Substitutions in a nanobody directed at an outer-membrane lipoprotein carrier protein

A loop phenylalanine was the most distinctive residue of the site on this Catenovulum agarivorans protein. Near it lay a proline-containing loop, several acidic side chains and a stretch of strand. All structures and effects described here were predicted by computation, and real binding may differ.

Target sequence: MQFIKKIVLGAAIAVMSNVTYANELVAELQQKLQSLAGFSAQFSQKVTDSQGKVVQTTQGQVDIVQPNKFRWQTYEPNENLLVSDGQSVWFFDPFVEQVSIYNYISLVDSNPILLLLQPTSDAWQAYEIAKVADKTYRIKAKSQEQQIDFVDLAFSETDQVTAINIKDRQNQLSEYAFSAFVEKNSGDYAANFFKFAITDGIEVDDQR

Starting nanobody: EVQLVESGGGLVQAGGSLRLSCVASGIDIEDNTMAWYRQPPGNERDWVATIRGQYTRSADSVKGRFTVSRDNAKNTLYLQMNSLEPEDTATYYCWDNNREIWGQGTLVTVSS

A model of the two together, with the target as the first chain:
């Protein structure tokens, strides 16, 4: 639960003053996301508190195949695994030896970063998008009820994702930097790559 | 100033045991995620074990032989190493994940 809240509590969209302009930016971002049918990348993450102090760093690998399939592996020393087959999301904490299981759809409403994996969804209408730099989009929920203030999503000149920055309403900043980007499709992965195998000794917390 | 200082390394026969210590100063390590790494001669630094709260994990290569623990009253992280093998020869480093700081390392040499 806590890892998904930390990773997936994650999207707020900046408000532009012109509704017509904001709608064009939503379509523009959706088109960029649709062109990224799948990829793998390495990531590093840094979490900074409201006073500018680094309180956490991680590194790992992400694999994504649209729609809604992903494997997000955080490496040692503080390892975990978040994986989705498009219907279920498994969060495995190897320290506790527990997997928590969620319906994907149930998480999207509270974790708008998962919407990035559904570029054609009508759910995008709940978000406002601003362009805060060339190739950088700010995603902010129209509702003020979310824990996340905004998500910034940055692209390279070749439209690869280079950064995701998440600001929460407590002014904590999570910065993800991506490297070693490789385009992928579903055929590049073994059939069970986007599933979690529950083995003996793993406690199951099924929240579906 | 924040420091992590490892000690307890040395020369030991295969099959022997050592306990490494990592004393922290300038920070309180209670509840921090802390880890041990090792760097064999001529190789990359490898993860050995992590403690997070009361939970621990170890690399497969040392599981069952090495145990990480923490004494909050002494502000000290430990690595108990049993059934040592020559392949365990390395410089061992303490790491505090919350502050991103390394110790200077302590050398462990395991002779056959």
């Amino acid at each position: 639960m806590q890892f998904i809240k930390k990773i997936v509590l994650g999207a707020a969209i900046a408000v532009m003053s012109n509704v017509t302009y904001a709608n064009e930016l939503v379509a523009e971002l959706q088109q960029k996301l649709q062109s990224l049918a799948g990829f793998s990348a390495q990531f590093s993450q840094k979490v900074t508190d409201s006073q500018g102090k680094v309180v956490q760093t991680t590194q790992g690998q992400v694999d994504i195949v649209q729609p809604n399939k992903f494997r997000w592996q955080t490496y040692e020393p503080n390892e975990n695994l978040l994986v989705s087959d498009g219907q279920s999301v498994w969060f495995f904490d190897p320290f506790v030896e527990q997997v928590s299981i969620y319906n994907y759809i149930s998480l999207v409403d509270s974790n708008p970063i998962l919407l990035l994996l559904q570029p054609t969804s009508d759910a995008w209408q709940a978000y406002e998008i601003a362009k805060v730099a060339d190739k950088t989009y700010r995603i902010k929920a129209k509702s003020q009820e979310q824990q996340i203030d905004f998500v910034d999503l940055a692209f390279s000149e070749t439209d690869q994702v280079t950064a995701i920055n998440i600001k929460d309403r407590q002014n904590q900043l999570s910065e993800y930097a991506f490297s070693a980007f490789v385009e992928k499709n579903s055929g590049d992965y073994a059939a069970n790559f986007f599933k979690f195998a529950i083995t003996d000794g793993i406690e199951v917390d099924d929240q579906r | 100033e924040v420091q992590l200082v490892e000690s307890g390394g040395g020369l030991v026969q295969a099959g022997g045991s050592l306990r490494l210590s990592c004393v922290a100063s300038g920070i309180d390590i209670e509840d921090n995620t802390m880890a041990w790494y090792r760097q064999p001669p001529g190789n990359e630094r490898d993860w050995v074990a992590t403690i997070r709260g009361q939970y621990t994990r170890s690399a497969d290569s040392v599981k069952g032989r090495f145990t990480v623990s923490r004494d909050n009253a002494k502000n000290t992280l430990y690595l108990q190493m049993n059934s040592l093998e020559p392949e365990d020869t390395a410089t061992y480093y303490c790491w505090d994940n919350n502050r991103e700081i390394w110790g200077q390392g302590t050398l462990v040499t395991v002779s056959s």

Residues were numbered sequentially along each chain, without an antibody numbering scheme. In the starting model, the binder's Thr50, Arg52, Tyr55 and Arg57, all in CDR2, surrounded target Phe95. Framework Trp47 rested on target Glu76 and Pro77, while CDR3 reached target Lys53 and Thr57. Each mutant was made from, and compared with, the best design so far, termed the current lead.

(1) S58A left the prediction essentially unchanged. Neither serine nor alanine at this CDR2 position made steady contact with the target, suggesting that the hydroxyl was dispensable. Elsewhere, binder Glu100 lost its hydrogen bond to target Thr57. The starting design remained the current lead.

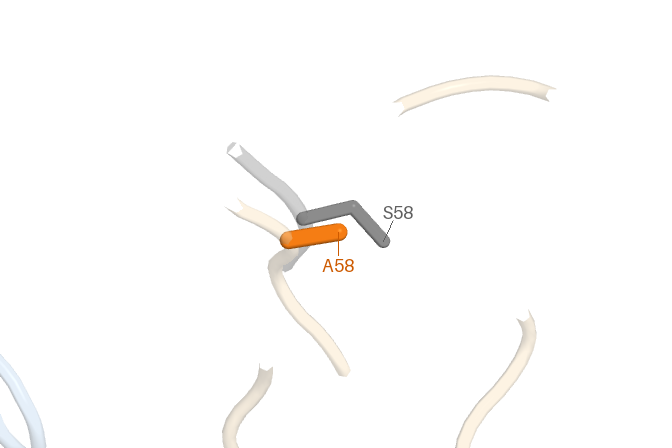
S58A, with no target residue near enough to draw; close-ups show old side chains in gray, new ones in orange and target residues in blue. Each close-up shows one of several predicted models, with close polar atoms joined by dashes; the text counts only contacts that most of the models share.

(2) T33V produced a predicted gain and became the current lead. Both residues packed against target Asn78 from CDR1, so replacing a hydroxyl with a methyl may have improved a snug contact without adding bulk. Changes in CDR3 may also have contributed: Asn98 gained a hydrogen bond to the backbone of target Val55, and Arg99 stopped packing against target Lys53.

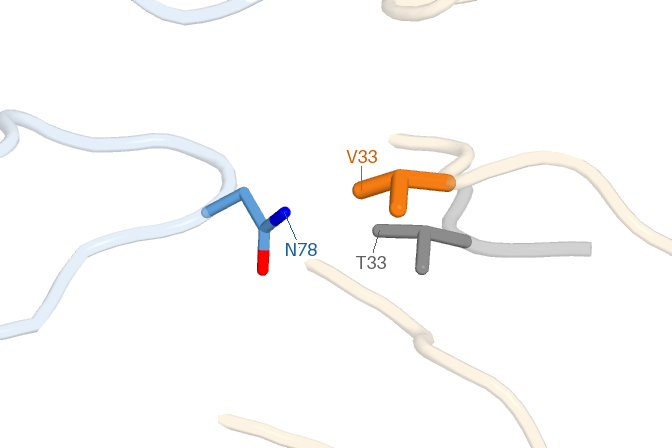
T33V beside target Asn78.

(3) With V33W came a large predicted loss, and the complex could no longer be modelled with confidence. The indole was probably too large for the space that valine occupied against target Asn78. Val33 was retained.

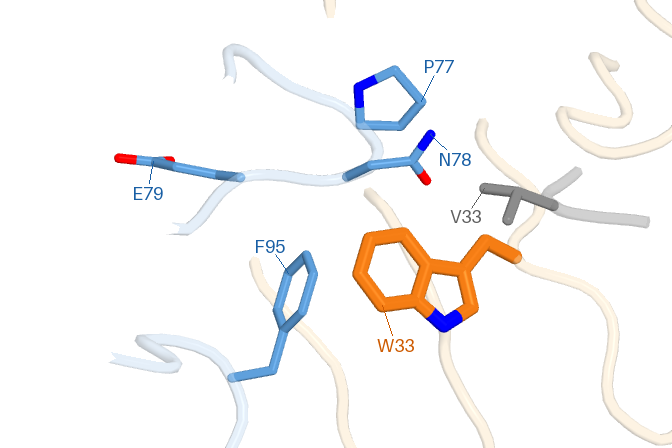
V33W with target Pro77, Asn78, Glu79 and Phe95.

(4) T50V also caused a large predicted loss, leaving no reliable binding arrangement. Binder Thr50 had packed against target Pro77 and Phe95 and formed a hydrogen bond to the Pro77 backbone. Valine has nearly the same shape but no hydroxyl, which implicated that bond. The exchange that helped at position 33 was therefore rejected here.

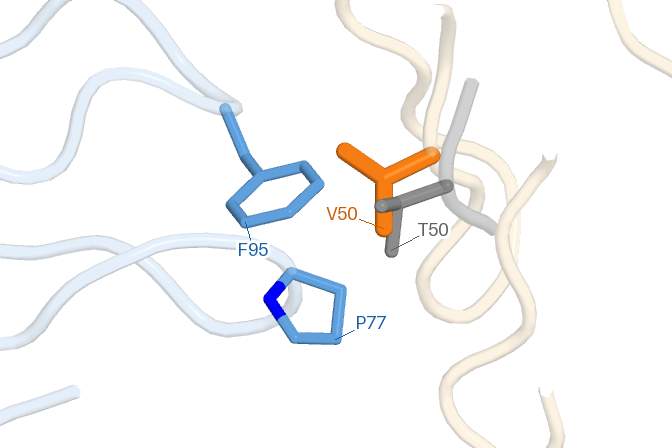
T50V next to target Pro77 and Phe95.

(5) R99N gave a predicted gain and joined Val33 in the current lead. Arg99, in CDR3, had only grazed target Lys53, and asparagine made no steady contact. The benefit plausibly came from removing a positive charge near another positive charge.

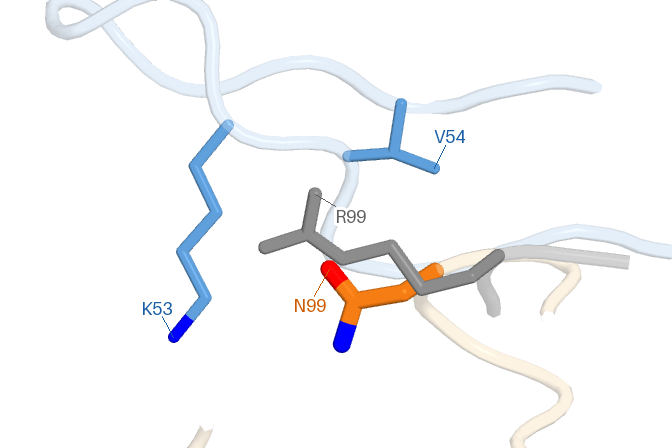
R99N near target Lys53 and Val54.

(6) For T50F, the predicted loss was large, and no dependable complex emerged. Phenylalanine could not reproduce threonine's hydrogen bond to the backbone of target Pro77, and its ring probably crowded Pro77 and Phe95. The binder kept Thr50.

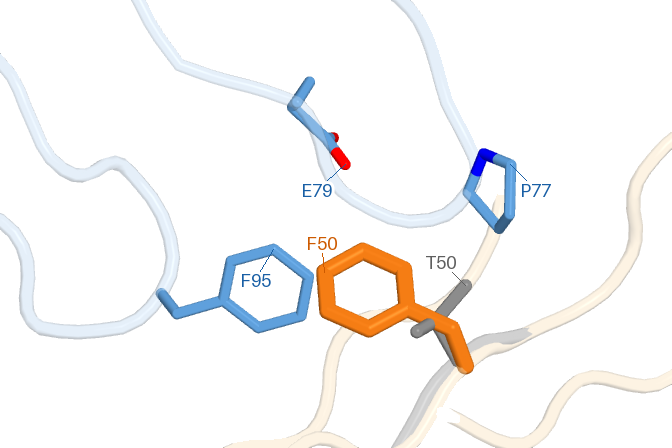
T50F overlaid on the earlier pose, with target Pro77, Glu79 and Phe95.

(7) R52T was set aside after a large predicted loss that left the binder's placement uncertain. Arg52 had formed a salt bridge with target Asp93, hydrogen-bonded to Asn78 and packed against Phe95. Short, neutral threonine presumably lacked both the reach and the charge for these roles.

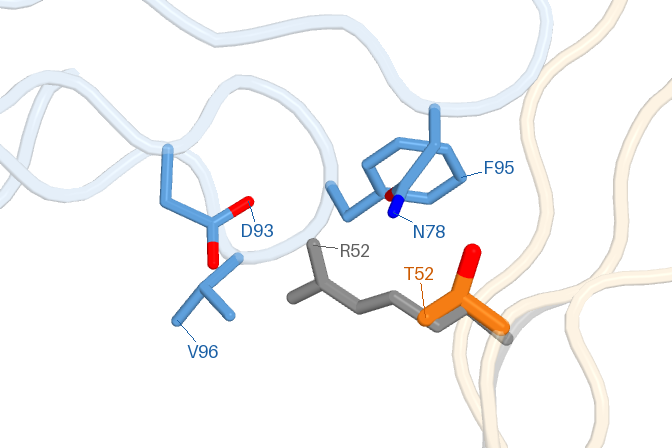
R52T overlaid on the earlier pose, with target Asn78, Asp93, Phe95 and Val96.

(8) Together, V33S, Y55W and N97G led to a large predicted loss, with no trustworthy model of the complex. Val33 had packed on target Asn78, and Tyr55 on target Phe95 and Val96. Binder Asn97 had touched target Pro77 and hydrogen-bonded to target Thr57, partly through backbone atoms. Lost packing, a larger ring or a more flexible CDR3 could each have been responsible. None of the substitutions was kept.

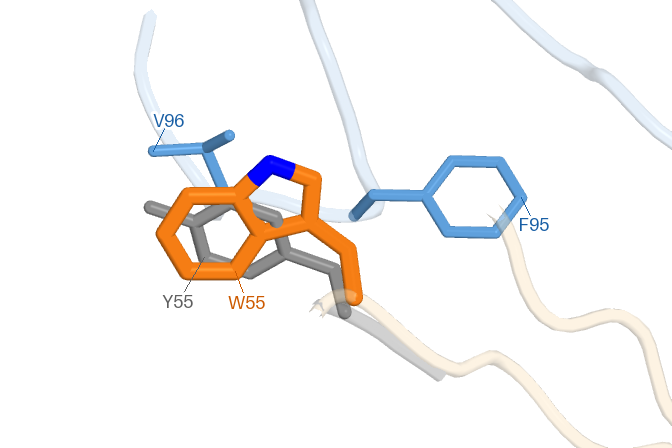
Y55W overlaid on the earlier pose, with target Phe95 and Val96.

(9) N98V was predicted to be about neutral and was not adopted. At this CDR3 position, asparagine's hydrogen bond to the backbone of target Val55 gave way to packing against Val54 and Val55. The two kinds of contact apparently offset each other.

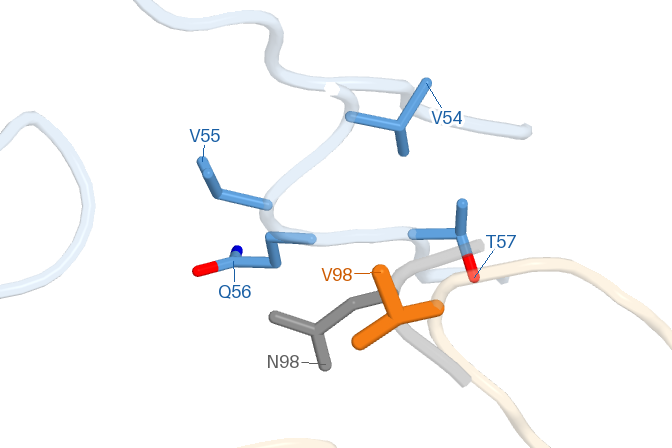
N98V alongside target Val54, Val55, Gln56 and Thr57.

(10) T56L likewise made no appreciable difference to the prediction. Threonine and leucine each only brushed target Phe95, so added hydrophobic bulk seemed to find little use at this CDR2 position. The current lead stood.

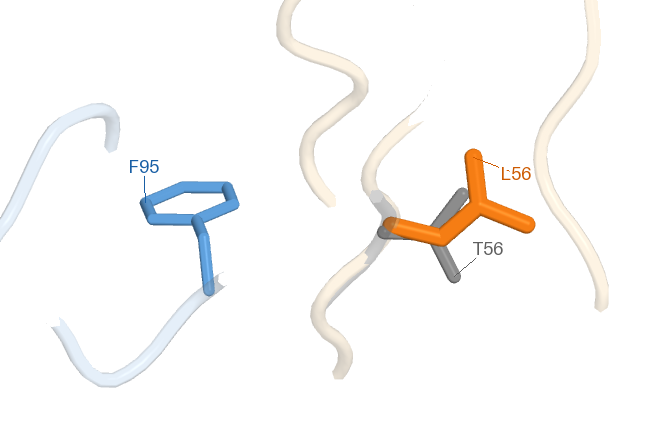
T56L near target Phe95.

(11) The combination of E30S, D31N and N98E yielded a predicted gain and became the current lead. CDR1 positions 30 and 31 made no steady target contact before or after. Glu98 gave up asparagine's hydrogen bond but packed along target Val54, Val55 and Gln56. Binder Val33 additionally contacted target Pro77, while Glu100 ceased packing on target Thr57. Broader strand contact or the removal of two CDR1 negative charges near an acidic site may have helped, but no substitution could be credited individually.

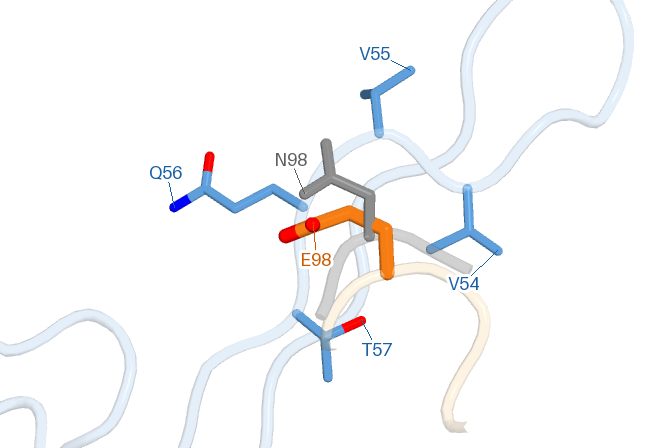
N98E alongside target Val54, Val55, Gln56 and Thr57.

(12) A large predicted loss followed V33H, for which no convincing complex was found. Val33 now packed against both target Pro77 and Asn78, and the wider, more polar imidazole probably fitted poorly. As with tryptophan, the result suggested limited room, and valine stayed.

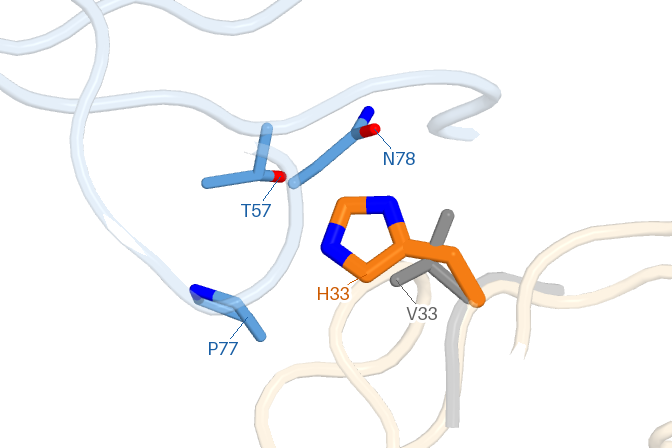
V33H overlaid on the earlier pose, with target Thr57, Pro77 and Asn78.

(13) T50W, Y55F and R57K jointly incurred a large predicted loss and were discarded, the binder lacking any well-defined placement. Tyr55 lost its hydroxyl beside target Phe95 and Val96. Lysine preserved the charge but not the shape of binder Arg57, which had formed a salt bridge with target Glu79 and packed on Glu79, Pro94 and Phe95. Given the earlier results, replacing Thr50 may have sufficed, so the two conservative substitutions could not be judged.

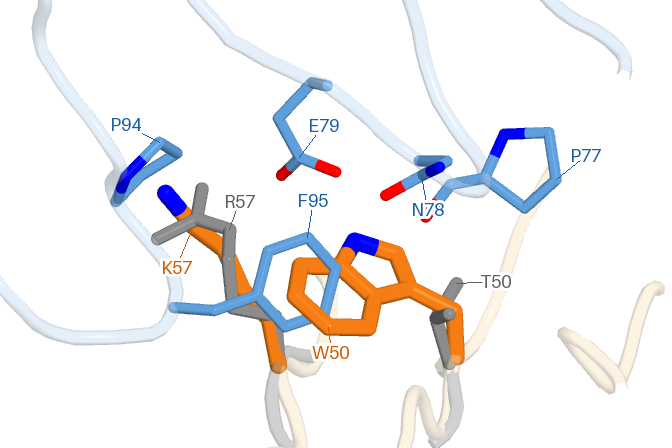
T50W and R57K overlaid on the earlier pose, with target Pro77, Asn78, Glu79, Pro94 and Phe95.

(14) The mutant carrying T50E, Y55K and E98T showed a large predicted loss, again without a reliable complex, and was dropped. Glutamate replaced Thr50's hydroxyl with a negative charge near target Glu76 and Glu79. Lysine removed the ring that had covered target Phe95 and Val96, and threonine shortened the side chain lying along the target strand. Their separate effects were unresolved.

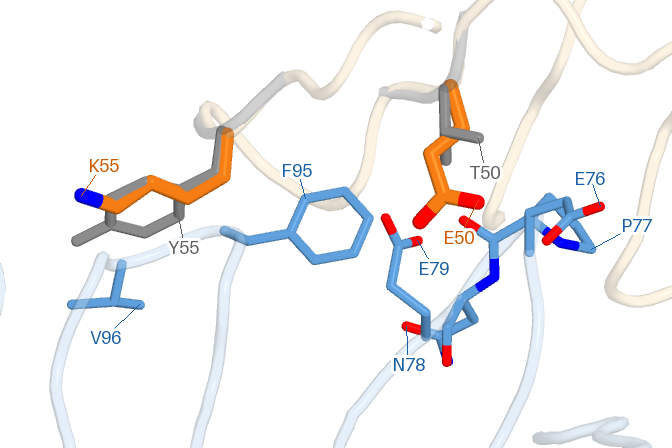
T50E and Y55K overlaid on the earlier pose, with target Glu76, Pro77, Asn78, Glu79, Phe95 and Val96.

(15) A35L, Y55L and T56I amounted to a large predicted loss, and no confident model resulted. Binder Ala35 and Thr56 had been marginal contacts of target Pro77 and Phe95, respectively. Since position 56 had tolerated leucine, crowding at position 35 or loss of the Tyr55 ring seemed likelier causes. The current lead was unchanged.

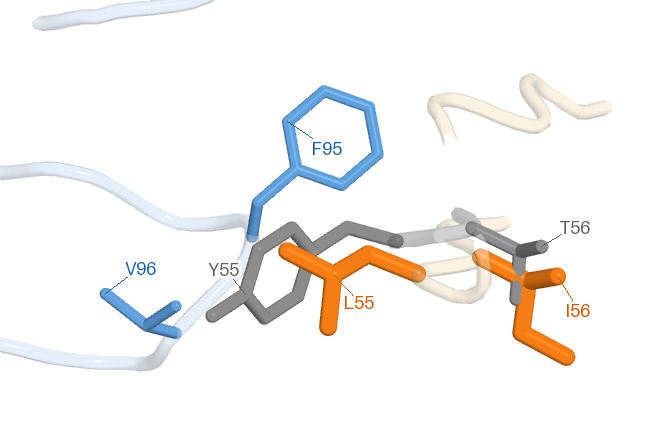
Y55L and T56I with target Phe95 and Val96.

(16) A35P, N97M and E100P brought a large predicted loss and were not retained, although a complex was still modelled. Pro35 packed on target Pro77, Met97 on Pro77 and Asn78, and Pro100 on Val54, while binder Asn99 gained a hydrogen bond to target Lys53. However, position 97 lost its hydrogen bonds to target Thr57, Val33 lost contact with Pro77, and Glu98 left Val54 and Val55. The new contacts apparently failed to compensate, and the prolines may have distorted the binder's backbone.

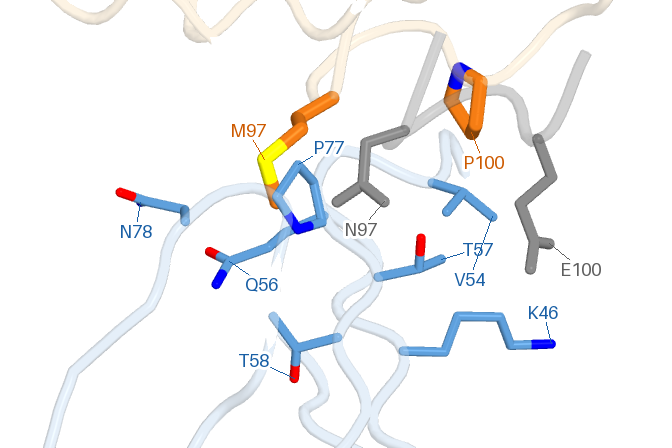
N97M and E100P with target Lys46, Val54, Gln56, Thr57, Thr58, Pro77 and Asn78.

The best design overall was mutant 11, carrying E30S, D31N, T33V, N98E and R99N. It represented a large predicted gain over the start, with an interface modelled at moderate confidence.

Final nanobody: EVQLVESGGGLVQAGGSLRLSCVASGIDISNNVMAWYRQPPGNERDWVATIRGQYTRSADSVKGRFTVSRDNAKNTLYLQMNSLEPEDTATYYCWDNENEIWGQGTLVTVSS

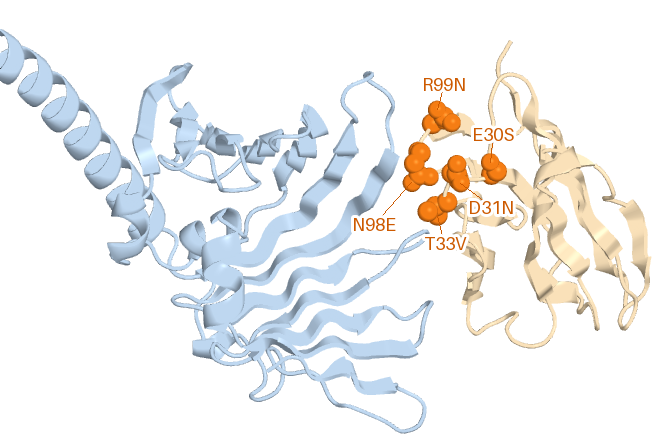
The final complex, with the target in pale blue, the binder in pale orange and side chains differing from the start as orange spheres.

The predictions favored a binder that gripped the target's Pro77 and Phe95 loops. Single substitutions supported a small hydrogen-bonding threonine at binder position 50, a long, positive arginine at 52 facing target Asp93, and a compact valine at 33. Binder Trp47, Tyr55, Arg57 and Asn97 supplied aromatic packing, a salt bridge to target Glu79 and hydrogen bonds to target Thr57, although none was tested alone. Binder position 98 accepted varied side chains along the target strand, while 56 and 58 tolerated the substitutions tried. The predictions argued against rings at 33 or 50, removal of the Thr50 hydroxyl, a short neutral residue at 52, and a positive charge at 99 beside target Lys53.